The target is stage V sporulation protein S from a bacterium of the Terrabacteria group, and the sequence shown may be one domain of it. Its binding site is largely helical, with contributions from a strand and loops. The binder is a nanobody.

Target sequence: METLRVSGKSRPNAVAGAIAALLRTQGEVEVQAIGPAAVNQAVKAIAIARGYIVPDQLDLQTQPAFVKLDLEEEERTAVRFTIASYKTQ

Starting nanobody: QVQLQESGGGLVQPGGSLRLSCAASGFTFSNYLLYWVRQAPEKGLEWVSTIDDSGEFAYYKDSVKGRFTVSRDNAKNTLYLQMNSLKPEDAAQYYCATDYKNGRSALGYRGQGTQVTVSS

Numbering runs sequentially along each chain, not by an antibody scheme. Every structure and binding effect described here is computed, not measured.

At the start, the binder's CDR2 loop meets target Arg11, while framework Trp47 lies against target Leu4, Ala21 and Leu22. The starting design is the first running best.

## Variant 1

Would you expect valine in place of Ser54 and leucine in place of Phe57, both in CDR2, to help this binder engage the target?

Result: No, they should greatly hinder engagement. Phe57 rests against target Arg11 and Ser54 grazes it, but the variant has no reliably modelled placement. Neither substitution can be blamed alone, and both are dropped.

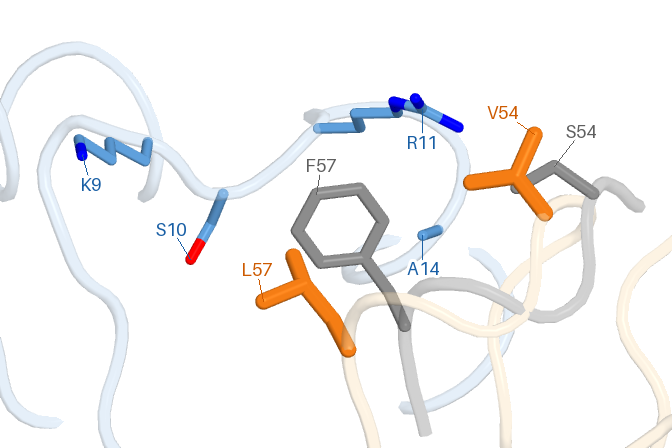
Leucine in place of Phe57 and valine in place of Ser54 near target Arg11, with old side chains gray, new ones orange and target residues blue. Throughout, dashed lines are the polar contacts of just the one model drawn; the discussion ignores those that don't recur across predictions.

## Variant 2

Does glycine in place of Tyr100, in CDR3, weaken binding?

Result: No, it is predicted to strengthen it. Neither residue holds a steady target contact, but binder Asp99 gains a salt bridge with target Arg24. Glycine's flexibility may let the loop settle differently. This variant becomes the running best.

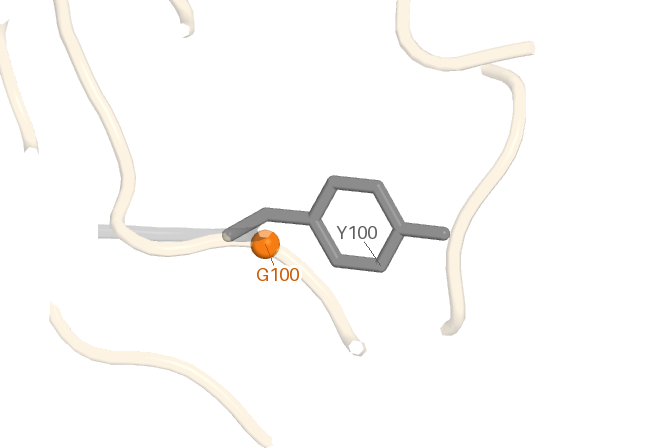
Glycine in place of Tyr100, with no target residue close enough to draw.

## Variant 3

Statement: aspartate in place of Phe57 would impair recognition of the target. True?

Result: Not true; recognition is predicted to improve. Asp57 still lies against target Arg11 and adds a hydrogen bond to its backbone. Binder Ser54 also gains a hydrogen bond to Arg11, as do binder Asp62 and Lys65 to the backbone of target Thr3. A small acid plausibly suits the positive arginine. Asp57 is carried forward.

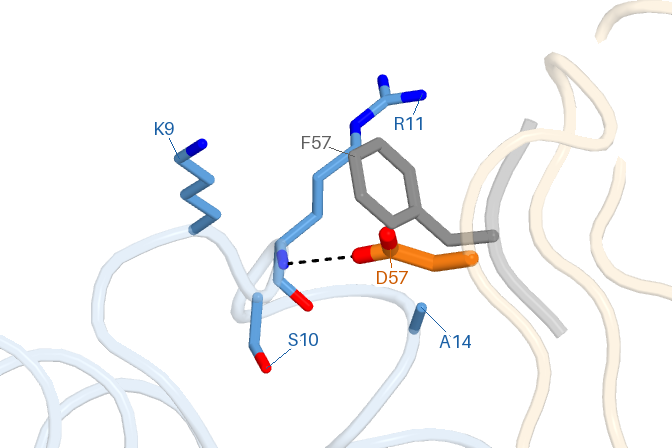
Aspartate in place of Phe57, near target Lys9, Ser10, Arg11 and Ala14.

## Variant 4

How does isoleucine in place of Arg104, in CDR3, change affinity for the target?

Result: It is predicted to lower it sharply. Either residue only brushes target Pro55, so the local contacts do not explain the drop. Elsewhere, binder Asp62 and Lys65 lose their hydrogen bonds to target Thr3, suggesting an indirect effect. Arg104 stays.

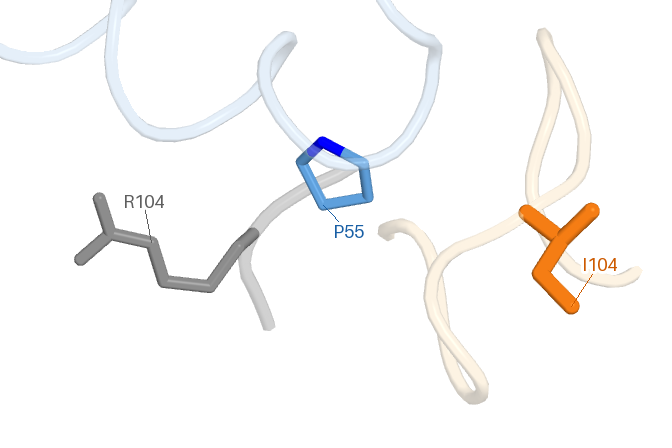
Isoleucine in place of Arg104, beside target Pro55.

## Variant 5

Would you expect valine in place of both Leu33, in CDR1, and Arg104 to help engagement?

Result: No, the pair should hinder it severely. The shorter Val33 keeps target Ala14 but trades Tyr52 for Asn13, while position 104 still skims target Pro55. Among other shifts, binder Tyr35 gains a hydrogen bond to target Arg24, and the bonds to target Thr3 disappear. The two effects cannot be separated, and neither substitution is kept.

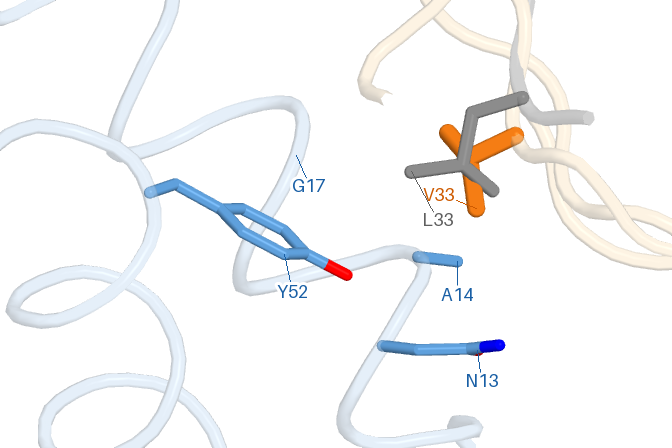
Valine in place of Leu33, near target Asn13, Ala14, Gly17 and Tyr52.

## Variant 6

Do valine in place of Tyr59, in CDR2, and threonine in place of Asp99, in CDR3, weaken binding?

Result: No, together they strengthen predicted binding. Val59 keeps target Ala14 and Ala18 but gives up Leu4, Val15 and a hydrogen bond to Ser10. Where Asp99 only grazes target Tyr52, Thr99 packs against it and hydrogen-bonds to target Arg24. Binder Trp47 gains contacts with target Glu2 and Gln26, while binder Asp52 and Asp53 lose their salt bridges to target Arg11. Neither substitution earns the credit alone, and both join the running best.

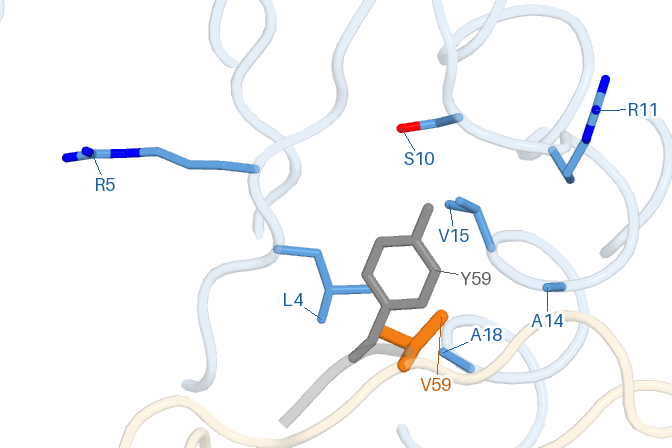
Valine in place of Tyr59, near target Leu4, Ser10, Ala14, Val15 and Ala18.

## Variant 7

Statement: valine in place of Tyr35, in CDR1, would impair recognition. True?

Result: True, modelled recognition is impaired. Tyrosine sits against target Ala21, which valine scarcely reaches, probably because it is too short. Despite new contacts elsewhere, binder Trp47 loses its hydrogen bond to target Gln26, and binder Thr99 its packing against target Tyr52. Tyr35 stays.

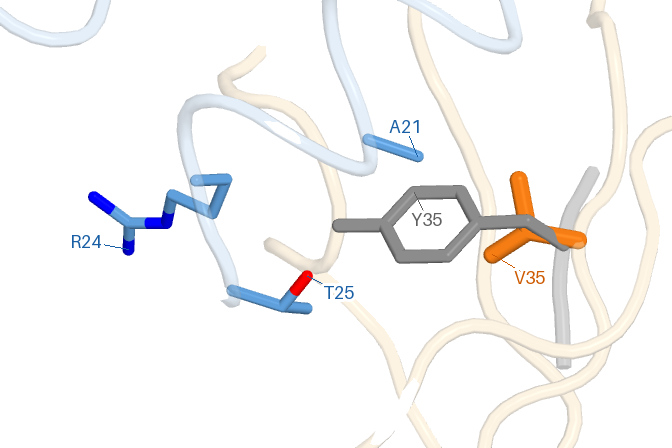
Valine in place of Tyr35, near target Ala21, Arg24 and Thr25.

## Variant 8

How do phenylalanine in place of Tyr35 and isoleucine in place of Asp57 change affinity?

Result: They are expected to lower it greatly. The binder docks differently, with position 35 moving from target Ala21 to Leu4, and position 57 from target Arg11 to Arg5, Val6 and Ser7. Both substitutions remove polar groups, and either could drive the shift. Neither is kept.

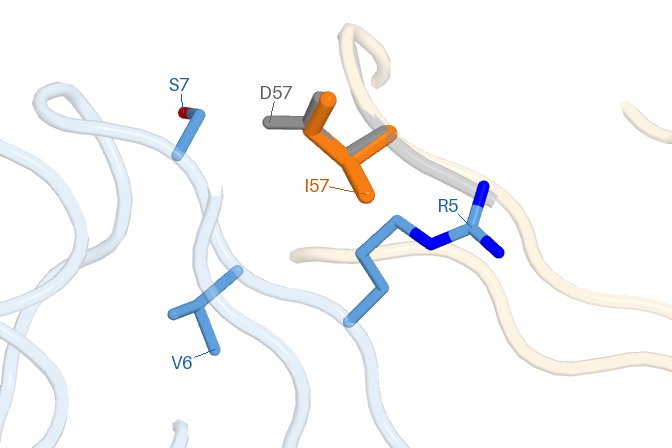
Isoleucine in place of Asp57, with target Arg5, Val6 and Ser7.

## Variant 9

Would you expect glutamate in place of Thr99 and tyrosine in place of Ser105, both in CDR3, to help engagement?

Result: No, they should hinder it badly. Glu99 still meets target Tyr52 and replaces the hydrogen bond to target Arg24 with a salt bridge. Tyr105 loses serine's faint contact with target Pro55. These contacts do not explain so large a loss, and the pair is dropped.

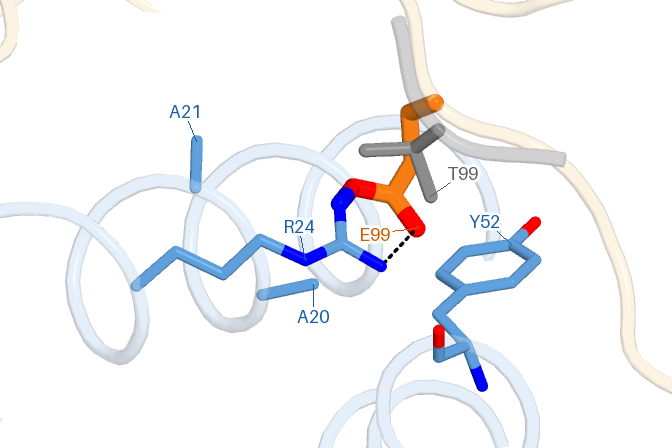
Glutamate in place of Thr99, near target Arg24 and Tyr52.

## Variant 10

Do tyrosine in place of Lys101 and glutamate in place of Arg104 weaken binding?

Result: Yes, predicted binding is far weaker. Tyr101 loses lysine's light touch on target Tyr52, and binder Thr99 stops packing there too. Glu104, like arginine, hardly meets target Pro55. Making CDR3 more negative may matter, but neither substitution is tested alone. The running best stands.

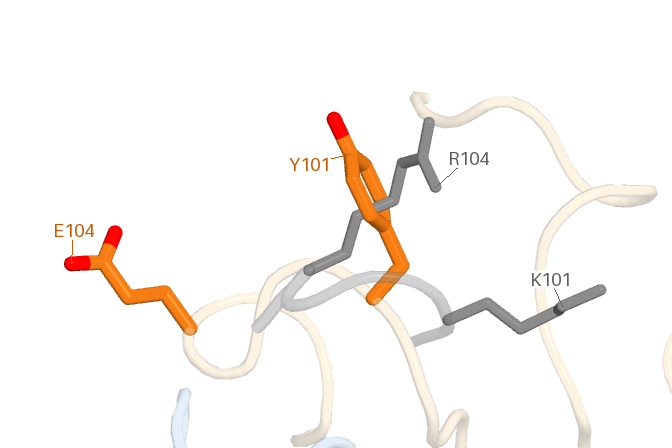
Glutamate in place of Arg104 and tyrosine in place of Lys101, with no target residue in drawing range.

## Variant 11

Statement: glutamate in place of Asp57 would impair recognition. True?

Result: Not true; predicted recognition stays about steady. Both acids rest against target Arg11, so a little extra length seems tolerable when the negative charge remains. With no clear gain, Asp57 stays.

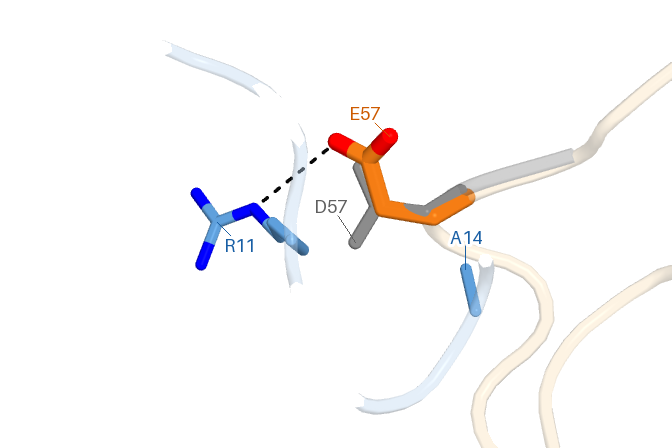
Glutamate in place of Asp57, beside target Arg11 and Ala14.

## Variant 12

How does tryptophan in place of Asp57 change affinity?

Result: Computed affinity falls steeply. Aspartate lies against target Arg11, whereas the tryptophan variant cannot be placed with confidence. A bulky, uncharged ring probably suits this spot much less well than an acid. Asp57 is retained.

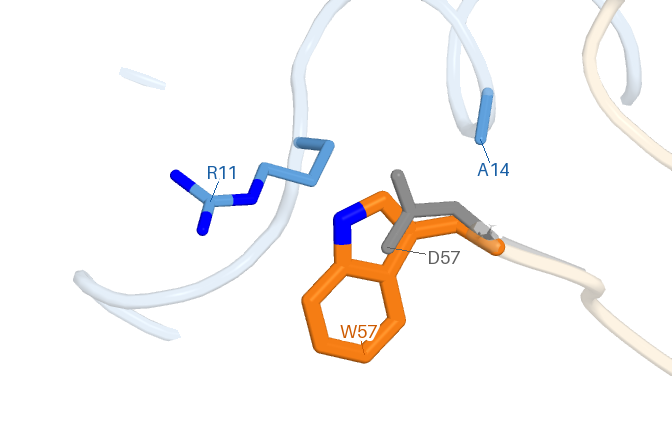
Tryptophan in place of Asp57, overlaid on the earlier pose beside target Arg11 and Ala14.

## Variant 13

Would you expect tyrosine in place of Arg104 to help engagement?

Result: No, it should hinder it, though less than isoleucine does. Contact with target Pro55 is marginal before and after, and offers no explanation. Arginine may contribute through its charge or by shaping the loop, and it stays.

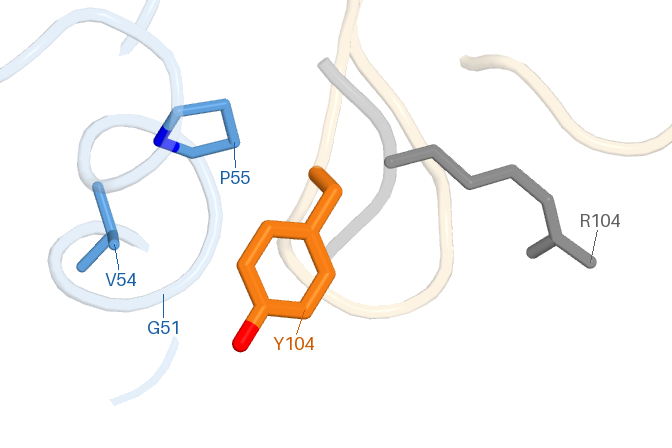
Tyrosine in place of Arg104, near target Gly51, Val54 and Pro55.

## Variant 14

Does glutamate in place of Thr50, in CDR2, weaken binding?

Result: Yes, the predicted loss is large. Threonine fits against target Gly17 and Ala18, and with glutamate no dependable pose emerges. This patch of helix probably offers neither room for a longer side chain nor a partner for its charge. Thr50 stays.

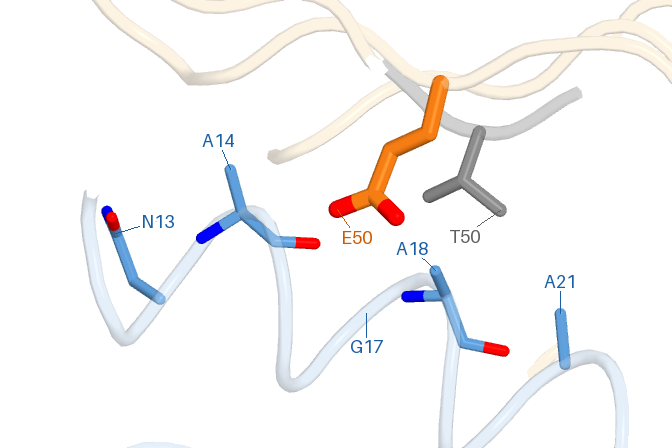
Glutamate in place of Thr50, near target Ala14, Gly17, Ala18 and Ala21.

## Variant 15

Statement: asparagine in place of Tyr109, in CDR3, would impair recognition. True?

Result: Not true; modelled recognition is about the same. Asparagine loses a glancing contact with target Thr25, and binder Asp52 comes away from target Ala14. Neither contact seems to contribute much. The running best is unchanged.

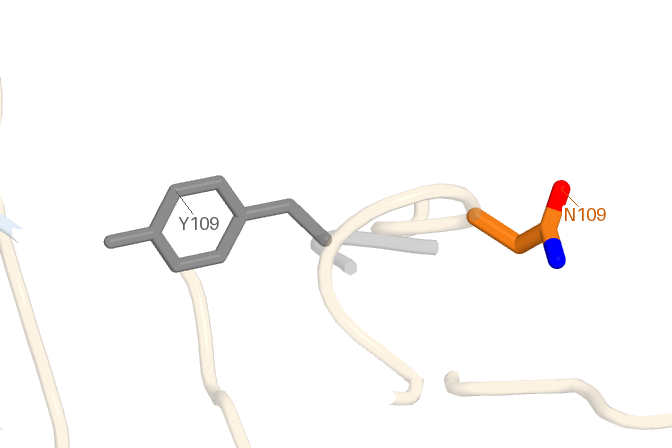
Asparagine in place of Tyr109, with no target residue near enough to show.

## Variant 16

How do aspartate in place of Thr99 and glycine in place of Ala106, both in CDR3, change affinity?

Result: They are predicted to lower it sharply. Asp99 forms a salt bridge with target Arg24 but no longer packs against Tyr52. Gly106 trades alanine's packing against Arg24 for a backbone hydrogen bond to target Asp56. Lost packing may outweigh the new polar contacts, including those to target Arg11, though the cause is not isolated. Both substitutions are dropped.

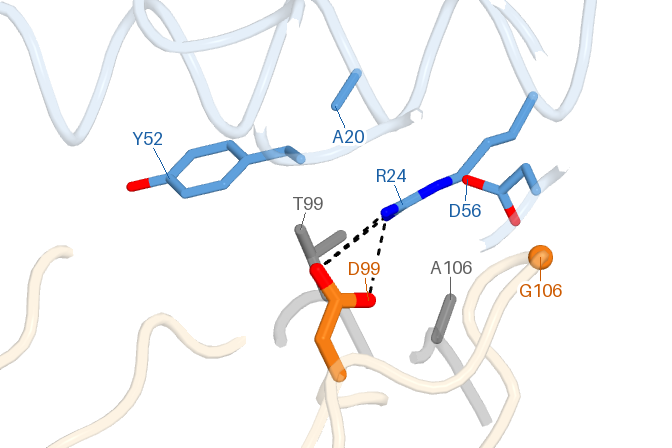
Aspartate in place of Thr99 and glycine in place of Ala106, near target Arg24, Tyr52 and Asp56.

## Variant 17

Would you expect serine in place of Asp53, in CDR2, to help engagement?

Result: No, it should hinder it. Neither residue contacts the target steadily, and binder Asp52 loses its packing against target Ala14. That same loss is harmless in variant 15, so the missing negative charge may matter more. Asp53 stays.

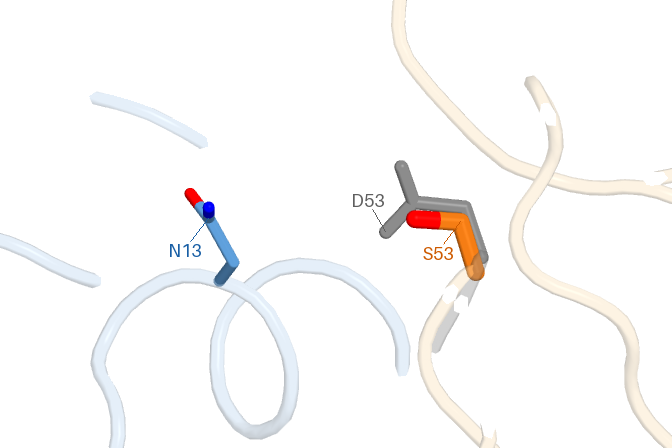
Serine in place of Asp53, near target Asn13.

## Variant 18

Does glutamate in place of Asp53 weaken binding?

Result: No, it is predicted to strengthen it. Where aspartate has no steady partner, glutamate hydrogen-bonds to target Asn13, plausibly through its longer reach. In CDR3, Gly100, Ser105 and Ala106 also gain hydrogen bonds involving backbone atoms, with target Tyr52, Pro55 and Asp56 respectively. Glu53 joins the running best.

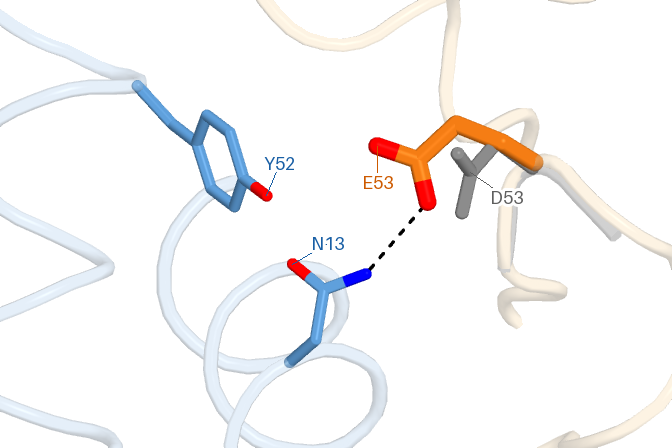
Glutamate in place of Asp53, with target Asn13 and Tyr52.

## What the target favors

Variant 18 is the best overall and is predicted to bind far better than the start. It carries the new residues Glu53, Asp57, Val59, Thr99 and Gly100.

Final nanobody: QVQLQESGGGLVQPGGSLRLSCAASGFTFSNYLLYWVRQAPEKGLEWVSTIDESGEDAVYKDSVKGRFTVSRDNAKNTLYLQMNSLKPEDAAQYYCATTGKNGRSALGYRGQGTQVTVSS

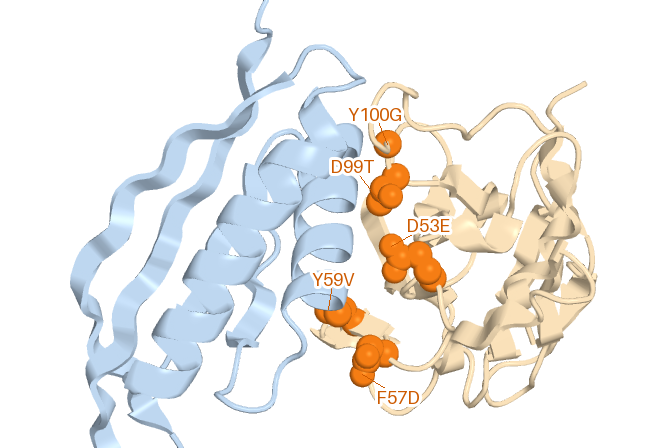
The final complex, with the target pale blue, the binder pale orange and side chains that differ from the start as orange spheres.

The predictions favor a binder that covers the target's small helical residues closely. Compact Thr50 and Val59 together cover target Ala14, Gly17 and Ala18, the larger Tyr35 reaches Ala21 and Arg24, and Trp47 spans Leu4, Ala18 and Leu22. In CDR2 they favor acids: glutamate at 53 for target Asn13, and aspartate or glutamate at 57 for target Arg11. In CDR3 they favor glycine at 100 and arginine at 104, despite that arginine's scant contact. Thr99 packs against target Tyr52, although its benefit is seen only together with Val59.

The predictions argue against glutamate at binder position 50, valine at 35, serine at 53, a bulky aromatic at 57 and every tested replacement of Arg104. They also caution against judging by salt bridges alone, since several variants gain one and still fare worse.